# Substitutions in a nanobody against a Paenibacillus protein

The target was a helix-turn-helix conjugative transposon-like domain-containing protein from Paenibacillus.

Target sequence: MEEQDAKRNEAEDREIEQLIERIVVDHDEQAMLAFLALFEEDMNVLSKYMRMSKDDAMQSLKLGLLEMVLNNQVIKNRKSKRK

Starting nanobody, numbered sequentially along the chain: QVQLVESGGGLVQAGGSLRLSCAASGRTPRINSMGWYRQAPGKQRELVAAINRVGFTAYGDFVKGRFTISRGNAKNTVYLQMNSLSVEDTAVYYCAALTDVGLLWPGPPPELYSYWGQGTQVTVSS

Structure prediction before any mutation:
């Protein structure tokens, strides 16, 4: 049971990492939309801690998330792509 | 049900380095974010570093590139490499883990963390 859960978690993490790569390297709009959809519930939770309307909070979180991906710590590990 | 076990704290001279470790033990649900917070006497607990399950990191402003958070192969362990330590880094360092919400923000509000360690003392002498 624990071994199966770990393999499922690894597969989910790889899927997310692939979406991030497509966003950053390929500028893939479909990957961007899929990525945002995966974290919509997380953003809903975080929006409750923001002092603004729900719509404004969600917009801010979406922009922050995409900025985090584009400036992202994961891409620093792929410096073979370059400069 | 989950215990976070910190290690690696202690006494070090200014300019020195320490490496903190934190491991989740027991029956652990998926850990979506782990991180380190610190608290000095009379001060509020503040973010040192956090990392989520996709590798996004956040650091407190005071870190200024001196500390690096990383995650172990099993993803239930995090490490904090602390270099160029100064007396101002003296504090109790707490490990924290978030399991119930898959937050992308590596350092969410402290009240969202599911588990906290007991803390490990870091003391930097001049």
């Amino acid at each position: 049971m624990e071994e199966q859960d770990a393999k499922r978690n690894e597969a989910e993490d790889r899927e997310i990492e692939q979406l991030i790569e497509r966003i950053v390297v390929d500028h893939d709009e479909q990957a961007m939309l899929a990525f945002l959809a995966l974290f919509e519930e997380d953003m809903n939770v975080l929006s409750k801690y923001m002092r603004m309307s729900k719509d404004d909070a969600m917009q801010s979180l979406k922009l922050g998330l995409l900025e985090m991906v584009l400036n992202n710590q994961v891409i620093k590990n792929r410096k073979s792509k370059r400069k | 049900q989950v215990q976070l076990v910190e290690s690696g704290g202690g006494l070090v001279q200014a300019g020195g380095s320490l490496r903190l470790s934190c491991a989740a033990s027991g029956r652990t649900p998926r850990i979506n974010s782990m991180g380190w917070y610190r608290q000095a006497p009379g001060k509020q607990r503040e973010l040192v570093a956090a990392i989520n399950r996709v590798g996004f990191t956040a650091y407190g402003d005071f870190v200024k590139g001196r500390f690096t958070i990383s995650r172990g192969n099993a993803k239930n362990t995090v490490y904090l490499q602390m270099n160029s330590l100064s007396v101002e880094d003296t504090a109790v360092y707490y490990c924290a883990a978030l399991t119930d919400v898959g937050l992308l923000w590596p350092g969410p509000p402290p009240e969202l963390y599911s588990y906290w360690g007991q803390g490990t003392q870091v003391t930097v002498s001049s």

Nothing was measured experimentally; all structures and effects on binding were computed predictions.

## V101R and W105Y

In the binder's CDR3, V101 rested against target V45, and W105 against target L46, L61, G64 and M68. Following V101R and W105Y, the complex showed essentially unchanged predicted binding, and the start remained the running best. R101 only grazed the target, while Y105 kept the tryptophan's partners, added L65 and hydrogen-bonded to the backbone of L61 and L65. Another aromatic ring may suit this site, although opposing effects could have cancelled.

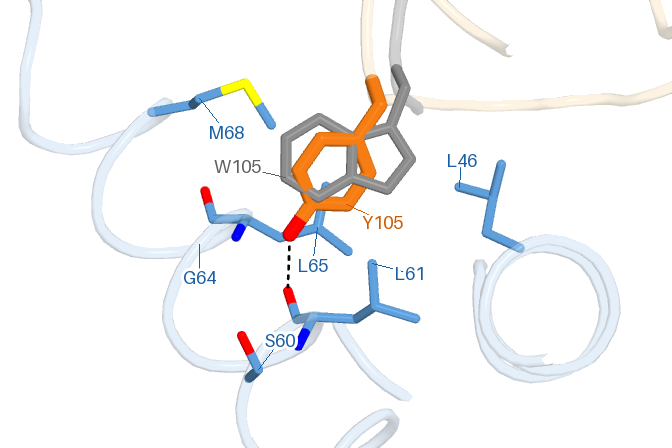
W105Y, with the old side chain in gray, the new in orange, and target residues including L46, L61, L65 and M68 in blue. These views use one predicted model apiece and draw its polar contacts as dashes; the text counts only contacts that most of the models share.

## R30L

Binder R30, in CDR1, formed a hydrogen bond with target N9 and a salt bridge with E12. Taken on its own, R30L appeared binding-neutral in the model and was not kept. Leucine lay against N9 without either polar bond, suggesting that both were dispensable.

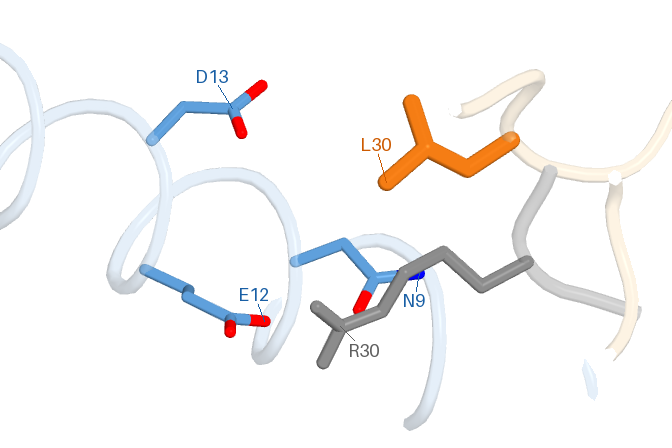
R30L beside target N9, E12 and D13.

## F56P

Binder F56, in CDR2, lay on a largely hydrophobic patch of target I20, M68, V69 and N72. Once F56P was made, the predicted interaction was undermined, and phenylalanine stayed. The variant could not be placed reliably, so its contacts offered no explanation.

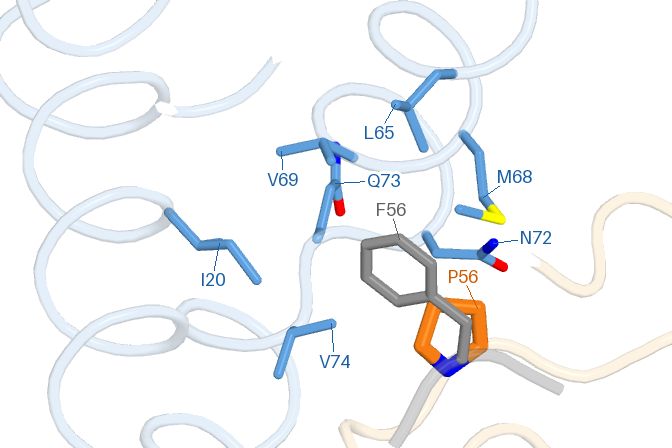
F56P with target I20, M68, V69 and N72.

## F56T

This trial replaced the same ring, on the same patch, with threonine. Predicted binding moved downward, and F56T was set aside. The modelled geometry was again uncertain, though threonine, like proline, may have been too small to cover the patch.

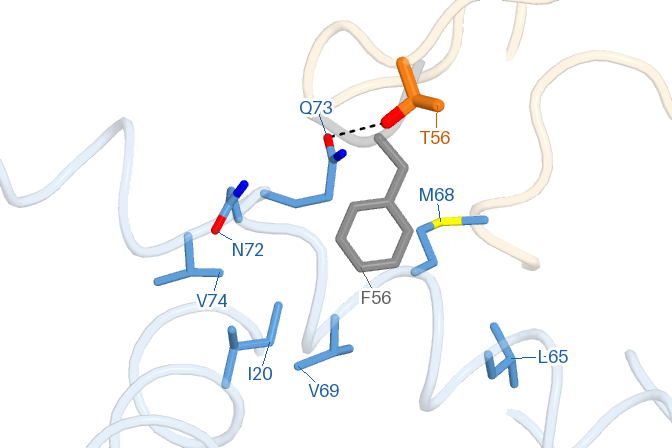
F56T with target I20, M68, V69 and N72.

## G55D and G102D

Binder G55 in CDR2 and G102 in CDR3 only brushed target V74 and D42, respectively. Judged against the running best, the double aspartate variant's predicted hold was neither firmer nor looser, and both glycines stayed. D55 found no stable partner, and D102 sat near the like-charged D42, with no evident net cost.

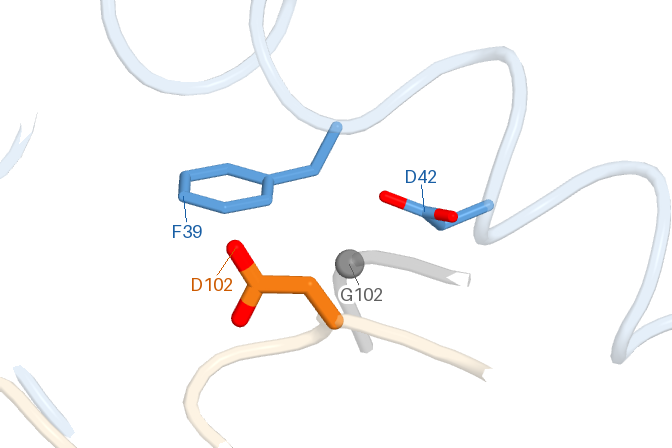
G102D near target F39 and D42.

## P29S and F56L

Binder P29, in CDR1, had no lasting contact, while F56 covered target I20, M68, V69 and N72. Following P29S and F56L, the complex showed greatly improved predicted binding, and the variant became the running best.

S29 hydrogen-bonded to target E2 through its side chain and to E2 and N9 through its backbone, while L56 kept the ring's partners. Binder R30 traded target N9 and E12 for a salt bridge with D5, and binder W105 gained a backbone hydrogen bond to target D42. Serine's hydroxyl and backbone NH, both absent in proline, may have anchored CDR1, but neither substitution was tested alone.

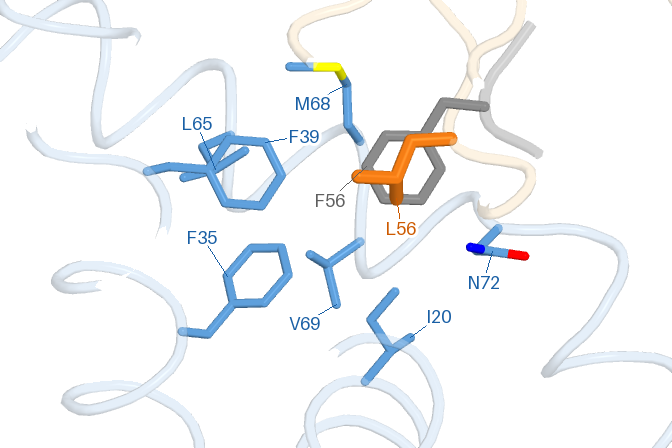
F56L among target I20, F35, M68, V69 and N72.

## P108V

Binder P108, in CDR3, scarcely reached target L46. Taken on its own, P108V appeared to favor binding in the model, and it was carried forward. Both V108 and the neighboring P109 now packed against L46, probably covering this hydrophobic side chain more fully.

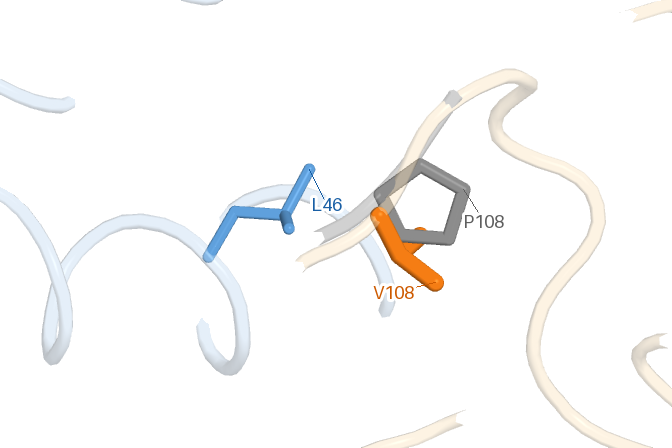
P108V beside target L46.

## A58N and L104R

Binder A58, in CDR2, grazed target M68, while L104, in CDR3, lay against target F39 and made a backbone hydrogen bond to D42. Once A58N and L104R were made, the predicted interaction was strengthened, and both entered the running best. N58 settled against M68, and R104 kept the leucine's contacts while reaching target I16. Greater reach at either position could explain the gain; the arginine formed no salt bridge.

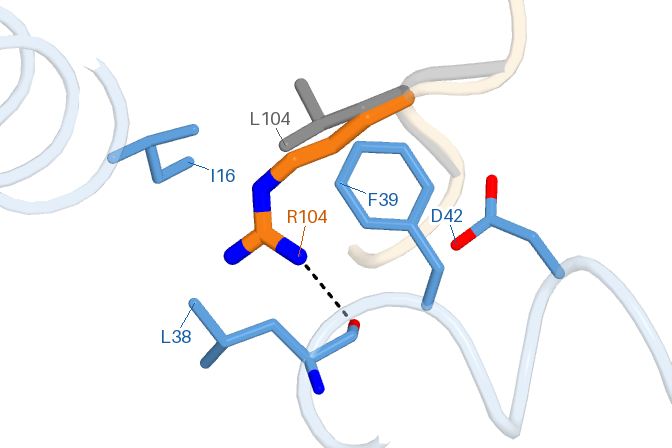
L104R with target I16, L38, F39 and D42.

## S29A and R53Y

Binder S29 hydrogen-bonded to target E2 and N9, and R53, in CDR2, formed salt bridges with target E12 and D13. With S29A and R53Y, predicted binding declined, and neither was kept. A29 retained only a glancing contact with N9, while Y53 lay against target D13 and I16 without pairing charges. Either loss of polar bonds could have been responsible.

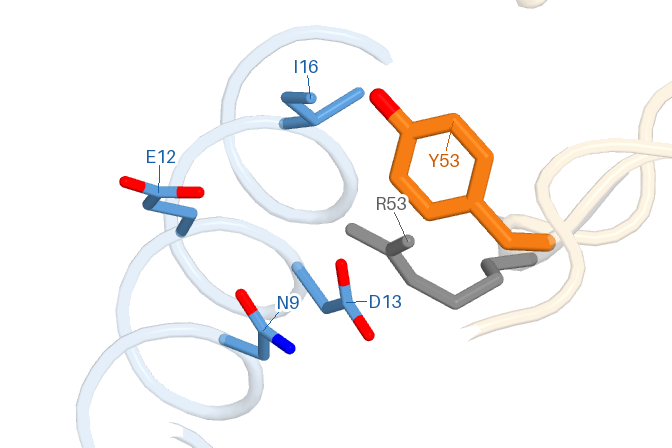
R53Y with target N9, E12, D13 and I16.

## R53K

Besides its salt bridges, binder R53 packed against target N9 and D13. Judged against the running best, the R53K variant's predicted hold was looser, so arginine stayed. Lysine touched D13 but formed neither bridge, and binder T28 and S29 lost their backbone hydrogen bonds to the target. Positive charge alone seemed insufficient, perhaps because only arginine's broad guanidinium group could span both acids.

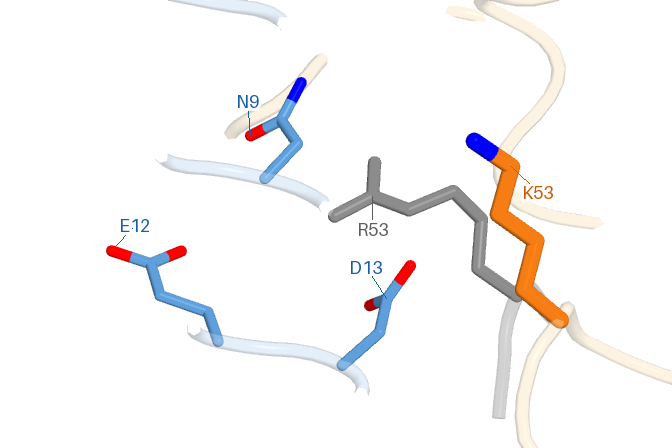
R53K beside target N9, E12 and D13.

## N52F and L56N

In the binder's CDR2, N52 brushed target F39, and L56 sat among target I20, F35, M68, V69 and N72. Following N52F and L56N, the complex showed severely impaired predicted binding, and the pair was discarded. F52 packed against target I16 and F39, but N56 merely skimmed its patch. A polar amide probably suited that hydrophobic surface poorly, although added bulk at 52 may also have contributed.

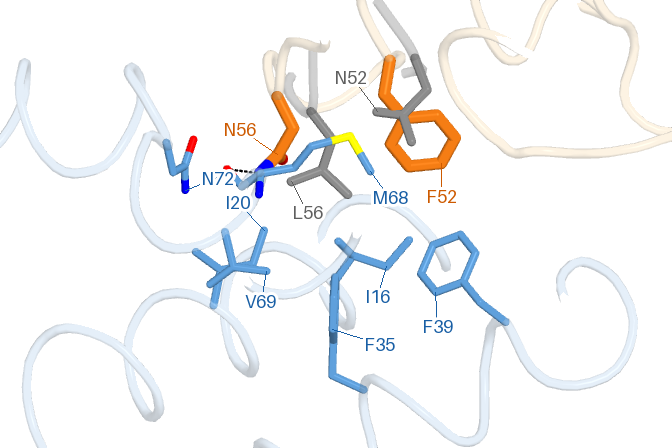
L56N and N52F with target I16, I20, F39, M68 and V69.

## R104F and W105L

Binder R104 touched target I16 and F39, while W105 contacted target D42, M43, L46, L61, L65 and M68. Taken together, R104F and W105L appeared to disfavor binding strongly in the model and were dropped. F104 reproduced the arginine's contacts. L105 gained F39 but lost M43, L61, M68 and its backbone hydrogen bond to D42, suggesting an underfilled site, though the two effects were not separated.

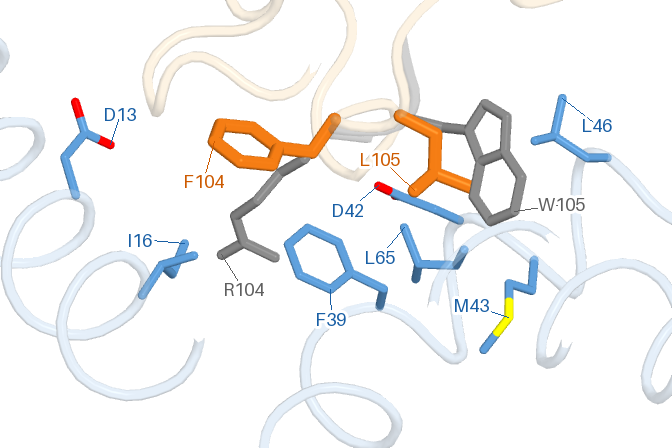
W105L and R104F with target I16, F39, D42, M43, L46 and L65.

## T28Y and L56F

Binder T28, in CDR1, made a backbone hydrogen bond to target E2, and L56 occupied the patch around target I20. Once T28Y and L56F were made, the predicted interaction was weakened, and the running best stood. F56 kept the leucine's partners and added target F39, but Y28 had no stable contact and binder S29 lost its hydrogen bonds to E2. Either substitution might have displaced CDR1.

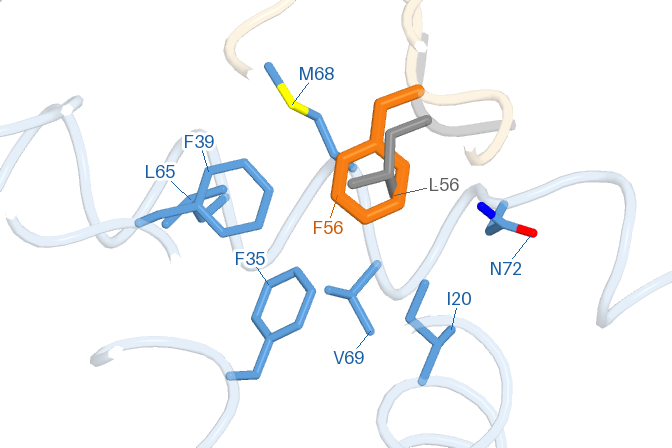
L56F among target I20, F35, F39, M68 and V69.

## N52Y

Binder N52 made only marginal contact with target F39. With N52Y, the direction of predicted binding was downward, and asparagine was retained. Y52 grazed target E12 and I16. Despite gains in CDR3, binder T28 and S29 lost backbone hydrogen bonds to target E2, as in the trial containing N52F. A ring here may have shifted the binder's seating.

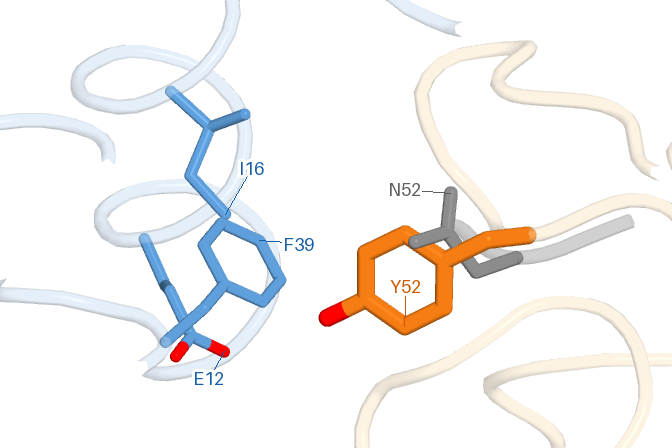
N52Y near target E12, I16 and F39.

## T99V and W105L

In the binder's CDR3, T99 had no persistent partner, while W105 filled the site around target L46 and L61. Judged against the running best, the variant with T99V and W105L had a looser predicted hold and was not adopted. V99 likewise found no partner. L105 kept the backbone hydrogen bond to target D42 but again lost M43, L61 and M68, making reduced packing the likelier cause.

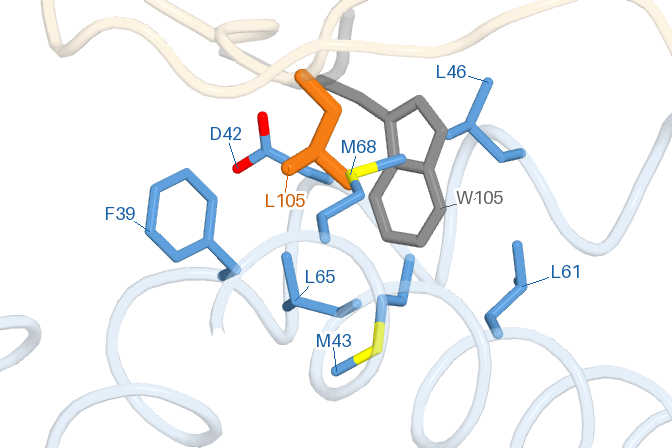
W105L with target D42, M43, L46, L61, L65 and M68.

## G102R and W105K

Binder G102 lightly touched target E41 and D42, while W105 lay among the target's leucines and methionines. Following G102R and W105K, the complex showed greatly impaired predicted binding, and neither was kept. R102 packed against target E41 and V45, while K105 lost packing against D42 and M43. Placing lysine's charge in hydrophobic surroundings was plausibly costly, although its effect was not isolated.

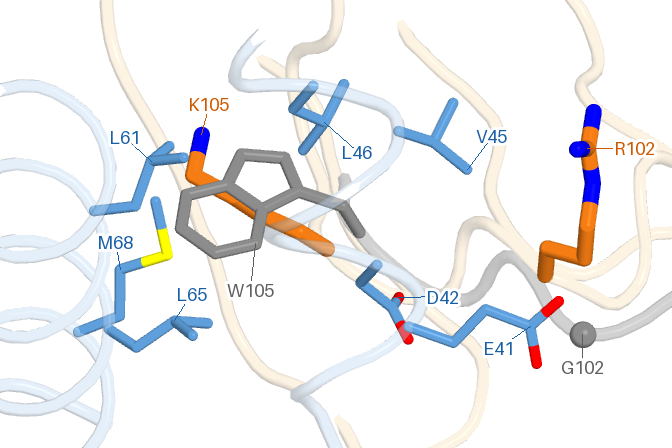
W105K and G102R with target E41, D42, V45, L46, L61 and L65.

## P29S, F56L, A58N, L104R and P108V combined

The overall best design carried these five substitutions and was predicted to bind far better than the start.

Final sequence: QVQLVESGGGLVQAGGSLRLSCAASGRTSRINSMGWYRQAPGKQRELVAAINRVGLTNYGDFVKGRFTISRGNAKNTVYLQMNSLSVEDTAVYYCAALTDVGLRWPGVPPELYSYWGQGTQVTVSS

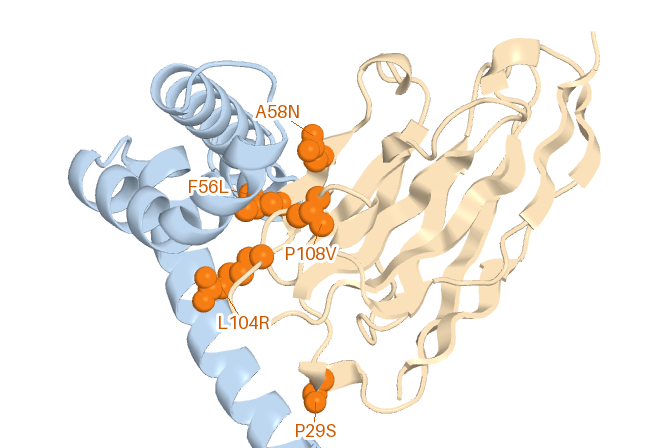
The final complex, with the target in pale blue, the binder in pale orange and side chains differing from the start as orange spheres.

The predictions favored a hydrophobic core built on binder positions 105 and 56. Position 105 suited a large aromatic against target L46, L61, L65 and M68, either tryptophan or possibly tyrosine. Position 56 suited a sizeable hydrophobic residue against target I20, M68 and V69, with leucine in the best design. Valine at 108 extended the packing on target L46.

Around this core, they favored binder R53 paired with target E12 and D13. Binder S29, hydrogen-bonding to target E2 and N9, and the longer N58 and R104 were also favored, though only in paired substitutions. The predictions argued against proline or threonine at 56, lysine at 53 and tyrosine at 52 and, less directly, against asparagine at 56 and leucine or lysine at 105.